Student: This site poses a mixed chemical problem. The target's surface sets greasy and aromatic residues (W29, W40, F118, A168, A191) among charged ones (D37, D39, D135, R117). How does one binder cover the grease and still satisfy the charges? The target is a HutD/Ves family protein from Caulobacteraceae, and this may be one domain of it.
Target sequence: MITTVLPASERTATPWKNGGGVTREVAVWPPGSGLDDFDWRVSMAEVREPGAFSLFPGVERCLTVIEGGLRLTFGGGRAVSLNARSEPSIFPGDRACHGLPVGGAVVDLNVMVRRGRFRSQVERLSNARWRPIGDVALLIALEPLSVIEETRSDHRTTLGVLDGLICAFAPAPPPPTLQVGGRALGVSISAL
The binder is a nanobody, numbered straight along its chain.
Starting nanobody: QVQLQESGGGLVQAGGSLRLSCAASGNISSFSVMGWYRQAPGKEREFVAAIYYNGYTKYADSVKGRFTISRDNAKNTVYLQMNSLKPEDTAVYYCASNYGLYWGQGTQVTVSS

Structure prediction before any mutation:
Amino acid sequence: MITTVLPASERTATPWKNGGGVTREVAVWPPGSGLDDFDWRVSMAEVREPGAFSLFPGVERCLTVIEGGLRLTFGGGRAVSLNARSEPSIFPGDRACHGLPVGGAVVDLNVMVRRGRFRSQVERLSNARWRPIGDVALLIALEPLSVIEETRSDHRTTLGVLDGLICAFAPAPPPPTLQVGGRALGVSISAL
Amino acid sequence: QVQLQESGGGLVQAGGSLRLSCAASGNISSFSVMGWYRQAPGKEREFVAAIYYNGYTKYADSVKGRFTISRDNAKNTVYLQMNSLKPEDTAVYYCASNYGLYWGQGTQVTVSS
Repeated sequence: MITTVLPASERTATPWKNGGGVTREVAVWPPGSGLDDFDWRVSMAEVREPGAFSLFPGVERCLTVIEGGLRLTFGGGRAVSLNARSEPSIFPGDRACHGLPVGGAVVDLNVMVRRGRFRSQVERLSNARWRPIGDVALLIALEPLSVIEETRSDHRTTLGVLDGLICAFAPAPPPPTLQVGGRALGVSISAL
Repeated sequence: QVQLQESGGGLVQAGGSLRLSCAASGNISSFSVMGWYRQAPGKEREFVAAIYYNGYTKYADSVKGRFTISRDNAKNTVYLQMNSLKPEDTAVYYCASNYGLYWGQGTQVTVSS
């Protein structure tokens, strides 16, 4: 019902300690939380070089590739290859994971939640009617697009590339359906 | 179009108690989360407490055990019970809803030593 635009141009870049990439925070709860005390966090990473991902105790992580190809290697040598069409990859944020960009730099979206306190879901949208679920939802535009609240067709929001749109509702009554006029990622986070 | 109005602020001696109220113009049972933030002079606004639609509560470490957030859906009101107040609790207290998408105008709390 109520939405706020999170412009891509306002994000602060944080270089990684190893120099192999950059992270930009999209949204965090509670506001002002650091990496040790957030309840949930949505960020974008640019992965330029191979390297180990940071460990986050008690965190479940959902990684979705926006651009490029990324090979993830976990403890025991298991690997997953991801690209911009792959399903989101869910894995423990407190287990070892190594990322290898394939064929150039990678842009990915990361959703991190405290295990046992929150649940997340990321879905790819393309010219879709989307009913946000959970108690907070975030739409990330993958191209310039418009978002229309179905019950308020006069309320149109225009998003540029990688702009976010955040909204929040209790599960009942259900949130309004959004008409998404392009390619986007839909992020849903539920308090447990 | 949601309007939030805080009340219950004032001057209190250290060790005292206050109860803040946040009245909403909309049905608060439809909000995902409601909460309290505070801002002392010259400092950034900081999180104090939140209550989720499912009853889960979260508190800043500085207020745990002293402050209690609650809600009354019939009155469309969220409360912050503040006990054992300290001079460092002096601030303007803001009610917020839906992860900080809506804000009230604030109410002053002053704790004298």

Tutor: Those two demands are what we follow. Keep in mind that nothing here is measured: the structures are predicted, and each change in binding reflects how a structure prediction model scores that variant's interface. At the start, the nanobody's K58 forms a salt bridge with the target's D39, its Y52 hydrogen-bonds to W29, and its Y99 packs on W29, D135 and V136.

Student: The first candidate carries two mutations, Y52->S and L101->I. What do they do?

Tutor: Y52, in CDR2, hydrogen-bonds to the target's W29 and packs on F118 and A191. L101, in CDR3, only grazes I2 and A168. Predicted binding is sharply reduced, and the model finds no reliable placement for either new side chain. Serine is probably too small to replace tyrosine's aromatic surface, though the pair can't be separated.

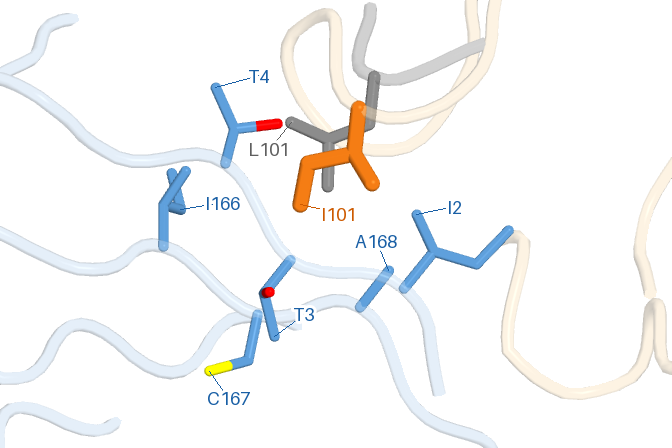
Close-up of L101->I beside the target's I2, T3, T4, I166, C167 and A168, with the old side chain in gray, the new one in orange and the target's residues in blue. Only one of the repeated predictions is pictured each time, with dashes for its possible hydrogen bonds; the description keeps to bonds found in a majority of the models.

Student: From the same starting design, the next candidate has S32->R in CDR1 and K58->R in CDR2.

Tutor: S32 packs on the target's D135, while K58 packs on P30 and D39 and pairs with D39's charge. Predicted binding is greatly improved, so both arginines carry forward. R32 now forms a salt bridge with D135, hydrogen-bonds to the backbone of A191 and packs on P171. R58 keeps K58's contacts and adds a hydrogen bond to the backbone of D37. The likely reason is that positive, hydrogen-bonding side chains suit this acidic part of the target; how much each contributes is unknown.

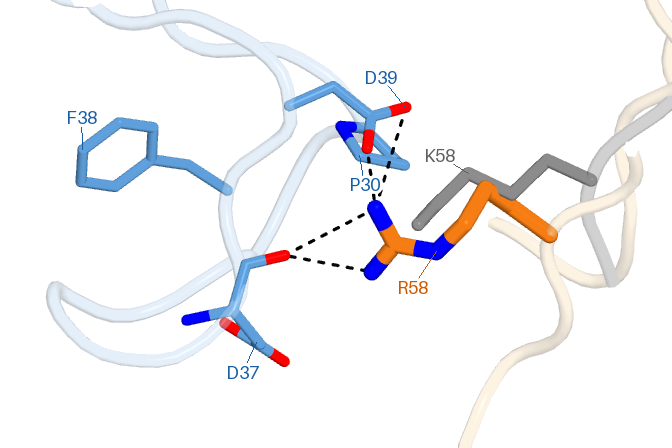
Close-up of K58->R beside the target's P30, D37, F38 and D39.

Student: Now R58->N and L101->G are tried on the best design so far.

Tutor: R58 holds D39 by charge and the D37 backbone by a hydrogen bond, and L101 packs on the target's A168. Predicted binding is sharply reduced. N58 keeps only a hydrogen bond to D39, and G101 merely brushes I2 and A168. The binder's S30 and Y53 each gain a contact, on P171 and the A191 backbone, but R32 leaves P171. Losing the positive charge at 58 probably hurts, since asparagine is neutral, but the glycine may share the blame.

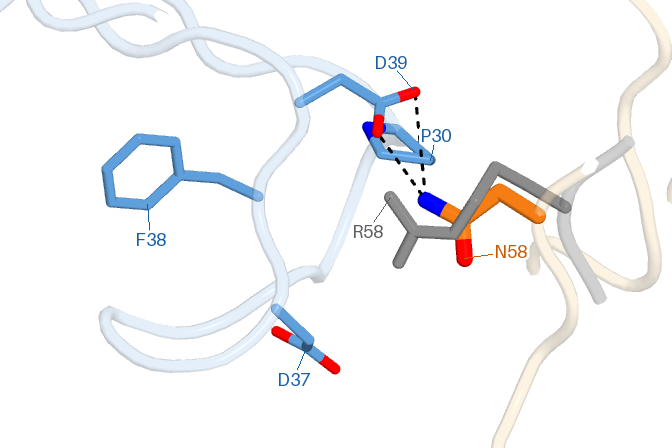
Close-up of R58->N beside the target's P30, D37, F38 and D39.

Student: Next come Y53->M in CDR2 and Y102->F in CDR3.

Tutor: Y53 lightly touches the target's A191 and L192, and Y102 has no steady contact. Predicted binding is again much reduced. M53 reaches nothing steadily, F102 just grazes I2, and R32 loses its packing on P171. These are small shifts for so large a drop, so the contacts don't really explain it.

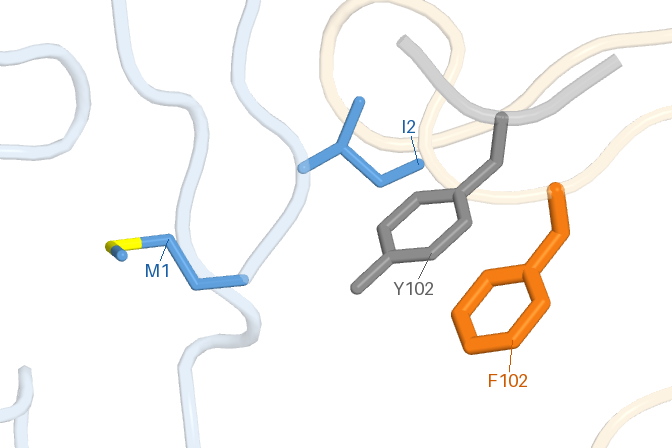
Close-up of Y102->F beside the target's M1 and I2.

Student: A triple mutation follows: R58->W, Y99->V and L101->F.

Tutor: R58 has its contacts with P30, D37 and D39. Y99 packs on the target's W29, W40, D135 and V136, and L101 packs on A168. Predicted binding falls steeply, with none of the three new side chains confidently placed. Tryptophan can't supply the positive charge that pairs with D39, and that is a plausible part of the loss. With three changes at once, the phenylalanine at 101 gets no fair test.

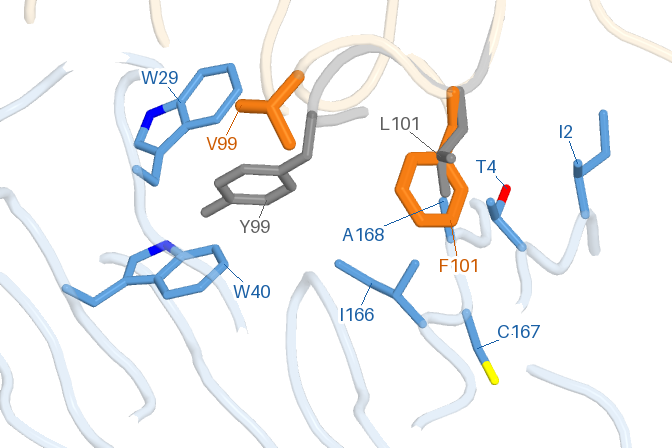
Close-up of Y99->V and L101->F, the variant laid onto the earlier design's pose, beside the target's I2, T4, W29, W40, I166, C167 and A168.

Student: What about R32->N, Y53->R and Y56->S together?

Tutor: R32 is the residue bridging to the target's D135, Y53 brushes A191 and L192, and Y56 hydrogen-bonds to D39 while packing on D39, R117 and F118. Predicted binding is heavily reduced, and the model commits to no position for the new residues. Asparagine lacks the charge to pair with D135, which probably matters, but the serine also gives up an aromatic ring.

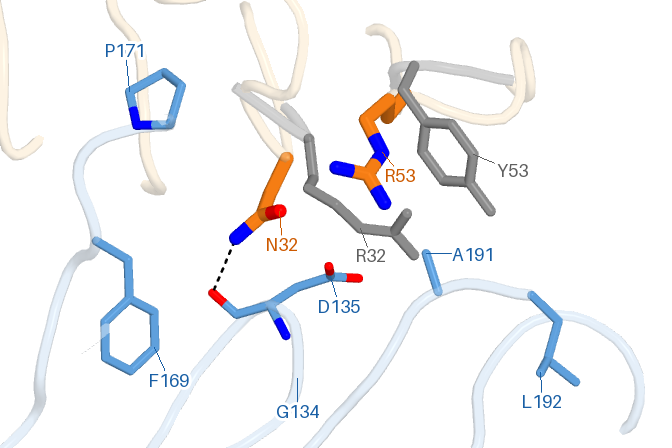
Close-up of R32->N and Y53->R beside the target's G134, D135, F169, P171, A191 and L192.

Student: The next candidate pairs R58->S with Y99->I.

Tutor: That changes the arginine at D39 and the tyrosine packed against W29, W40, D135 and V136. Predicted binding drops a long way, and neither replacement has a dependable pose. Serine is short and uncharged, so the salt bridge to D39 can't form; isoleucine is greasy but not aromatic, which may suit the tryptophans less well.

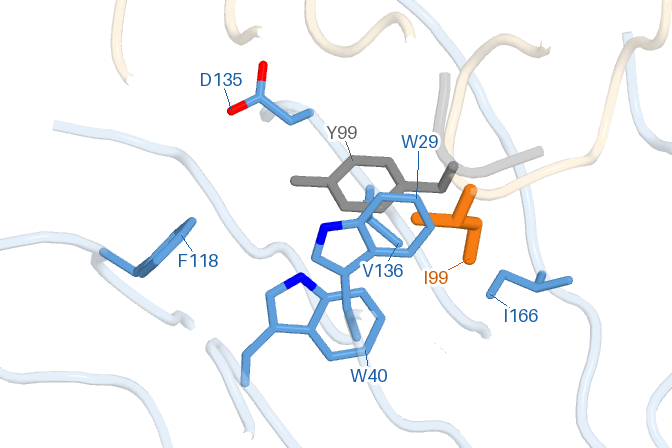
Close-up of Y99->I beside the target's W29, W40, F118, D135, V136 and I166.

Student: Then F31->L in CDR1, with L101->M in CDR3. Both look conservative.

Tutor: F31 has no steady contact with the target, and L101 packs on A168. Even so, predicted binding is strongly reduced, and the model is unsure where L31 and M101 sit. The earlier contacts give no clear reason for a loss this large.

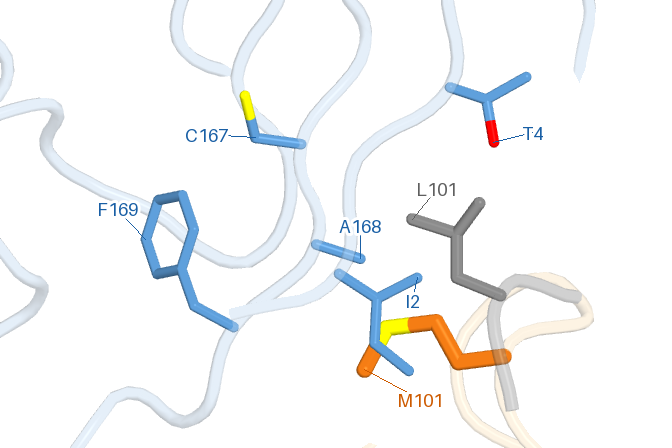
Close-up of L101->M beside the target's I2, T4, C167, A168 and F169.

Student: Next, N98->H and L101->V, both in CDR3.

Tutor: N98 hydrogen-bonds to the backbone of the target's F169, and L101 packs on A168. Predicted binding is markedly reduced. H98 packs on P171 instead and loses that hydrogen bond, while V101 packs on both I2 and A168. Elsewhere, the binder's Y56 comes off F118. Since V101 keeps its greasy contact, the lost hydrogen bond at 98 is the likelier cause, though not a proven one.

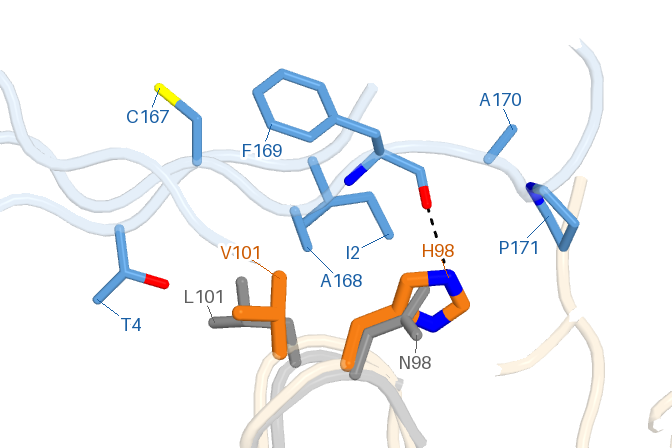
Close-up of L101->V and N98->H beside the target's I2, T4, C167, A168, F169, A170 and P171.

Student: Now R32->F and Y53->P.

Tutor: R32 pairs with D135, hydrogen-bonds to the A191 backbone and packs on P171; Y53 has only its light touch on A191 and L192. Predicted binding is severely reduced. F32 skims the target's F169 and A170, P53 finds no steady partner, and Y56 again loses F118. Phenylalanine offers grease where D135 calls for charge, so the change at 32 probably contributes.

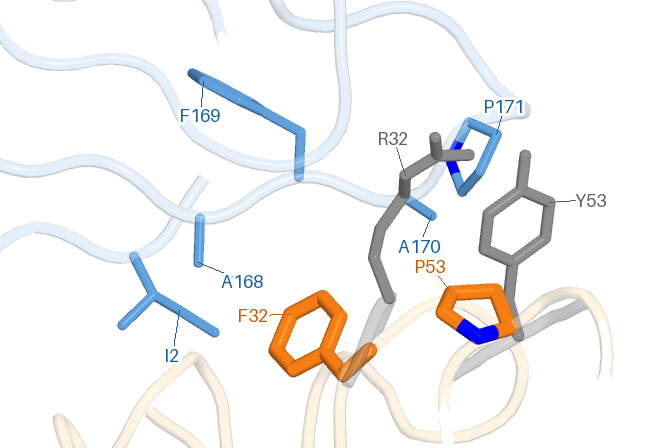
Close-up of R32->F and Y53->P, the old binder laid onto the new pose, beside the target's I2, A168, F169, A170 and P171.

Student: The next candidate has Y52->K and G100->V.

Tutor: Y52 hydrogen-bonds to the target's W29 and packs on F118 and A191, whereas G100 touches nothing steadily. Predicted binding is far lower, with no trustworthy placement for K52 or V100. Lysine brings a charge but no aromatic ring to set against F118, a likely cost; the effect of V100 can't be read separately.

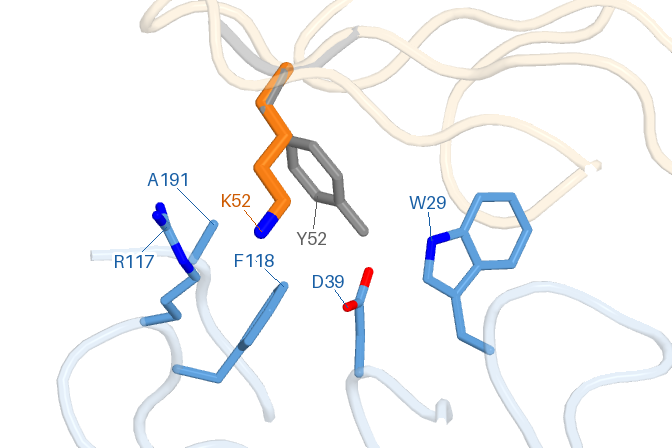
Close-up of Y52->K, the variant laid onto the earlier design's pose, beside the target's W29, D39, R117, F118 and A191.

Student: Three CDR2 mutations come next: Y53->G, Y56->R and R58->K.

Tutor: Y53 brushes A191 and L192, Y56 hydrogen-bonds to D39 and packs on D39, R117 and F118, and R58 holds D37 and D39. Predicted binding is greatly reduced. Yet K58 keeps every contact R58 makes, and R56 gains a salt bridge with D39, although it sits near the target's like-charged R117 and no longer packs on F118. G53 touches nothing steadily, and Y52 comes off A191. Lost greasy contact may be the problem, but no single mutation can be blamed.

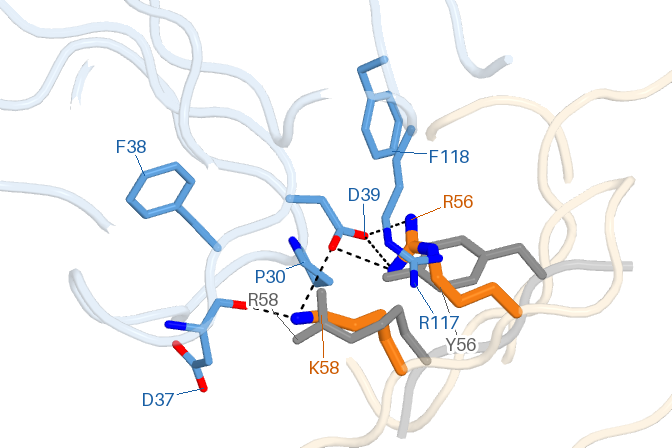
Close-up of R58->K and Y56->R beside the target's P30, D37, F38, D39, R117 and F118.

Student: And Y56->A with R58->W?

Tutor: Both old residues work on the target's D39: Y56 by a hydrogen bond and R58 by a salt bridge. Predicted binding is deeply reduced, and neither new side chain settles confidently. Neither alanine nor tryptophan can pair with D39's charge, so that acid is probably left poorly answered.

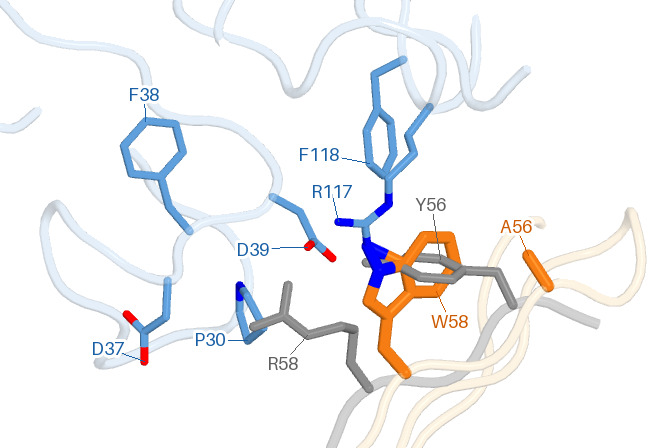
Close-up of R58->W and Y56->A beside the target's P30, D37, F38, D39, R117 and F118.

Student: Next, Y53->F and L101->Y.

Tutor: Y53 barely meets A191 and L192, and L101 packs on A168. Predicted binding is clearly improved, and both mutations carry forward. F53 now packs properly on A191 and L192, while Y101 spreads over the target's M1, I2, A168, F169 and A170. The binder's F31 and Y102 also reach P171, though R32 leaves it. Larger aromatic cover on a greasy surface is the likely gain, shared between the two in unknown parts.

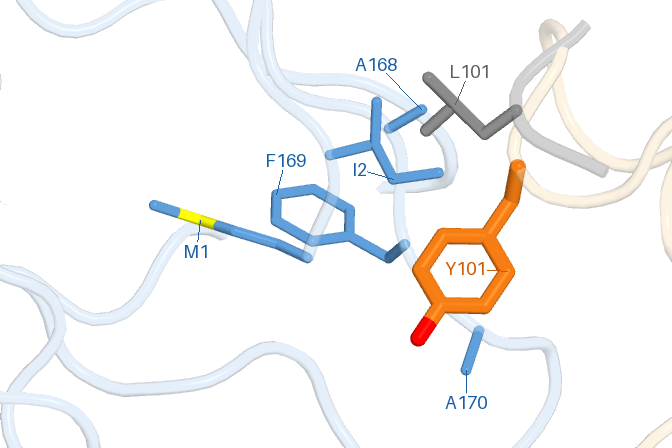
Close-up of L101->Y, the old binder laid onto the new pose, beside the target's M1, I2, A168, F169 and A170.

Student: On that new best, the candidate is A50->T, Y56->R and Y102->V.

Tutor: A50 just grazes the target's W29, Y56 has its contacts with D39, R117 and F118, and Y102 packs on P171. Predicted binding is plainly improved again, so all three are kept. T50 packs on W29, R56 forms a salt bridge with D39 despite sitting near R117, and V102 lets go of P171. Y52 adds a hydrogen bond to D39. The extra charge pairing at D39 probably helps, but the three aren't separated.

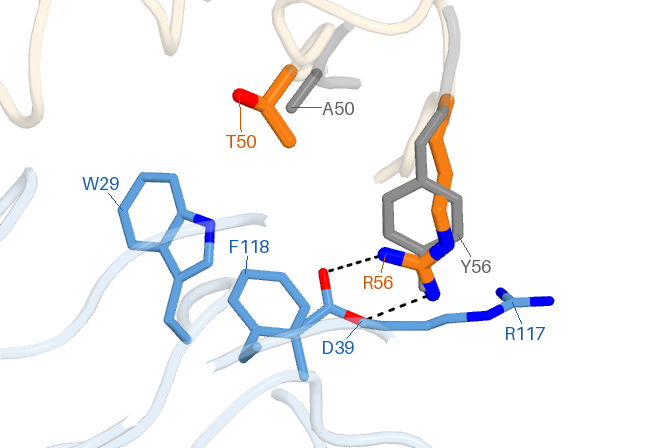
Close-up of Y56->R and A50->T beside the target's W29, D39, R117 and F118.

Student: So which design stands as the overall best?

Tutor: That one, with seven mutations from the start and much improved predicted binding.
Final nanobody: QVQLQESGGGLVQAGGSLRLSCAASGNISSFRVMGWYRQAPGKEREFVATIYFNGRTRYADSVKGRFTISRDNAKNTVYLQMNSLKPEDTAVYYCASNYGYVWGQGTQVTVSS

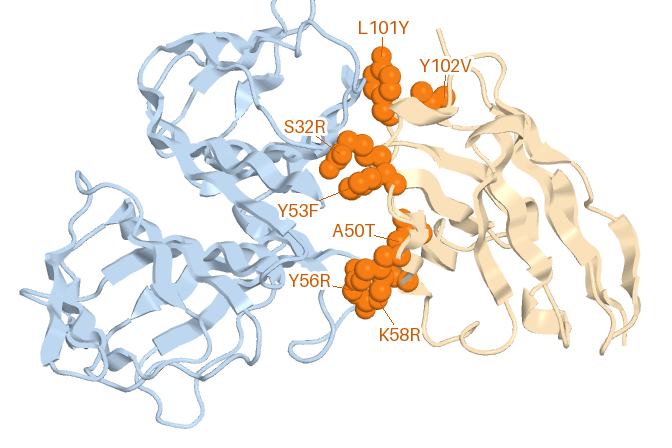
The whole final complex, with the target in pale blue, the binder in pale orange and the side chains that differ from the start as orange spheres.

Student: What does this target want from a binder, then?

Tutor: The predictions favor positive charge facing its acids. Arginine at 32 answers D135, and neither asparagine nor phenylalanine holds up there. Arginine at 58 answers D39 and the D37 backbone; asparagine, serine and tryptophan all come with losses. Lysine at 58 keeps the contacts but appears only in a losing triple, so it remains an open question.

Student: And the greasy parts?

Tutor: They seem to want aromatic rings. Keep Y52 against F118 and A191, and Y99 against W29 and W40, since every replacement tried at either comes with a large loss. Phenylalanine at 53 and tyrosine at 101 arrive together in a gain, covering A191, L192 and the stretch from A168 to A170. Smaller or non-aromatic side chains at 101 all sit in losing candidates; phenylalanine there is never tested fairly. N98 is worth keeping for its hydrogen bond to the F169 backbone.

Student: Where should I stay cautious?

Tutor: At 56. Arginine there belongs to one losing candidate and one winning one, so its value may depend on its neighbors, and R117 close by is a standing risk. Serine and alanine at 56 appear only in losses. The benefits of T50 and V102 are likewise known only as part of a set. Above all, avoid stripping charge from 32 or 58, or aromatic surface from 52 or 99. These are preferences of a model, and whether any of these designs truly binds is still unknown.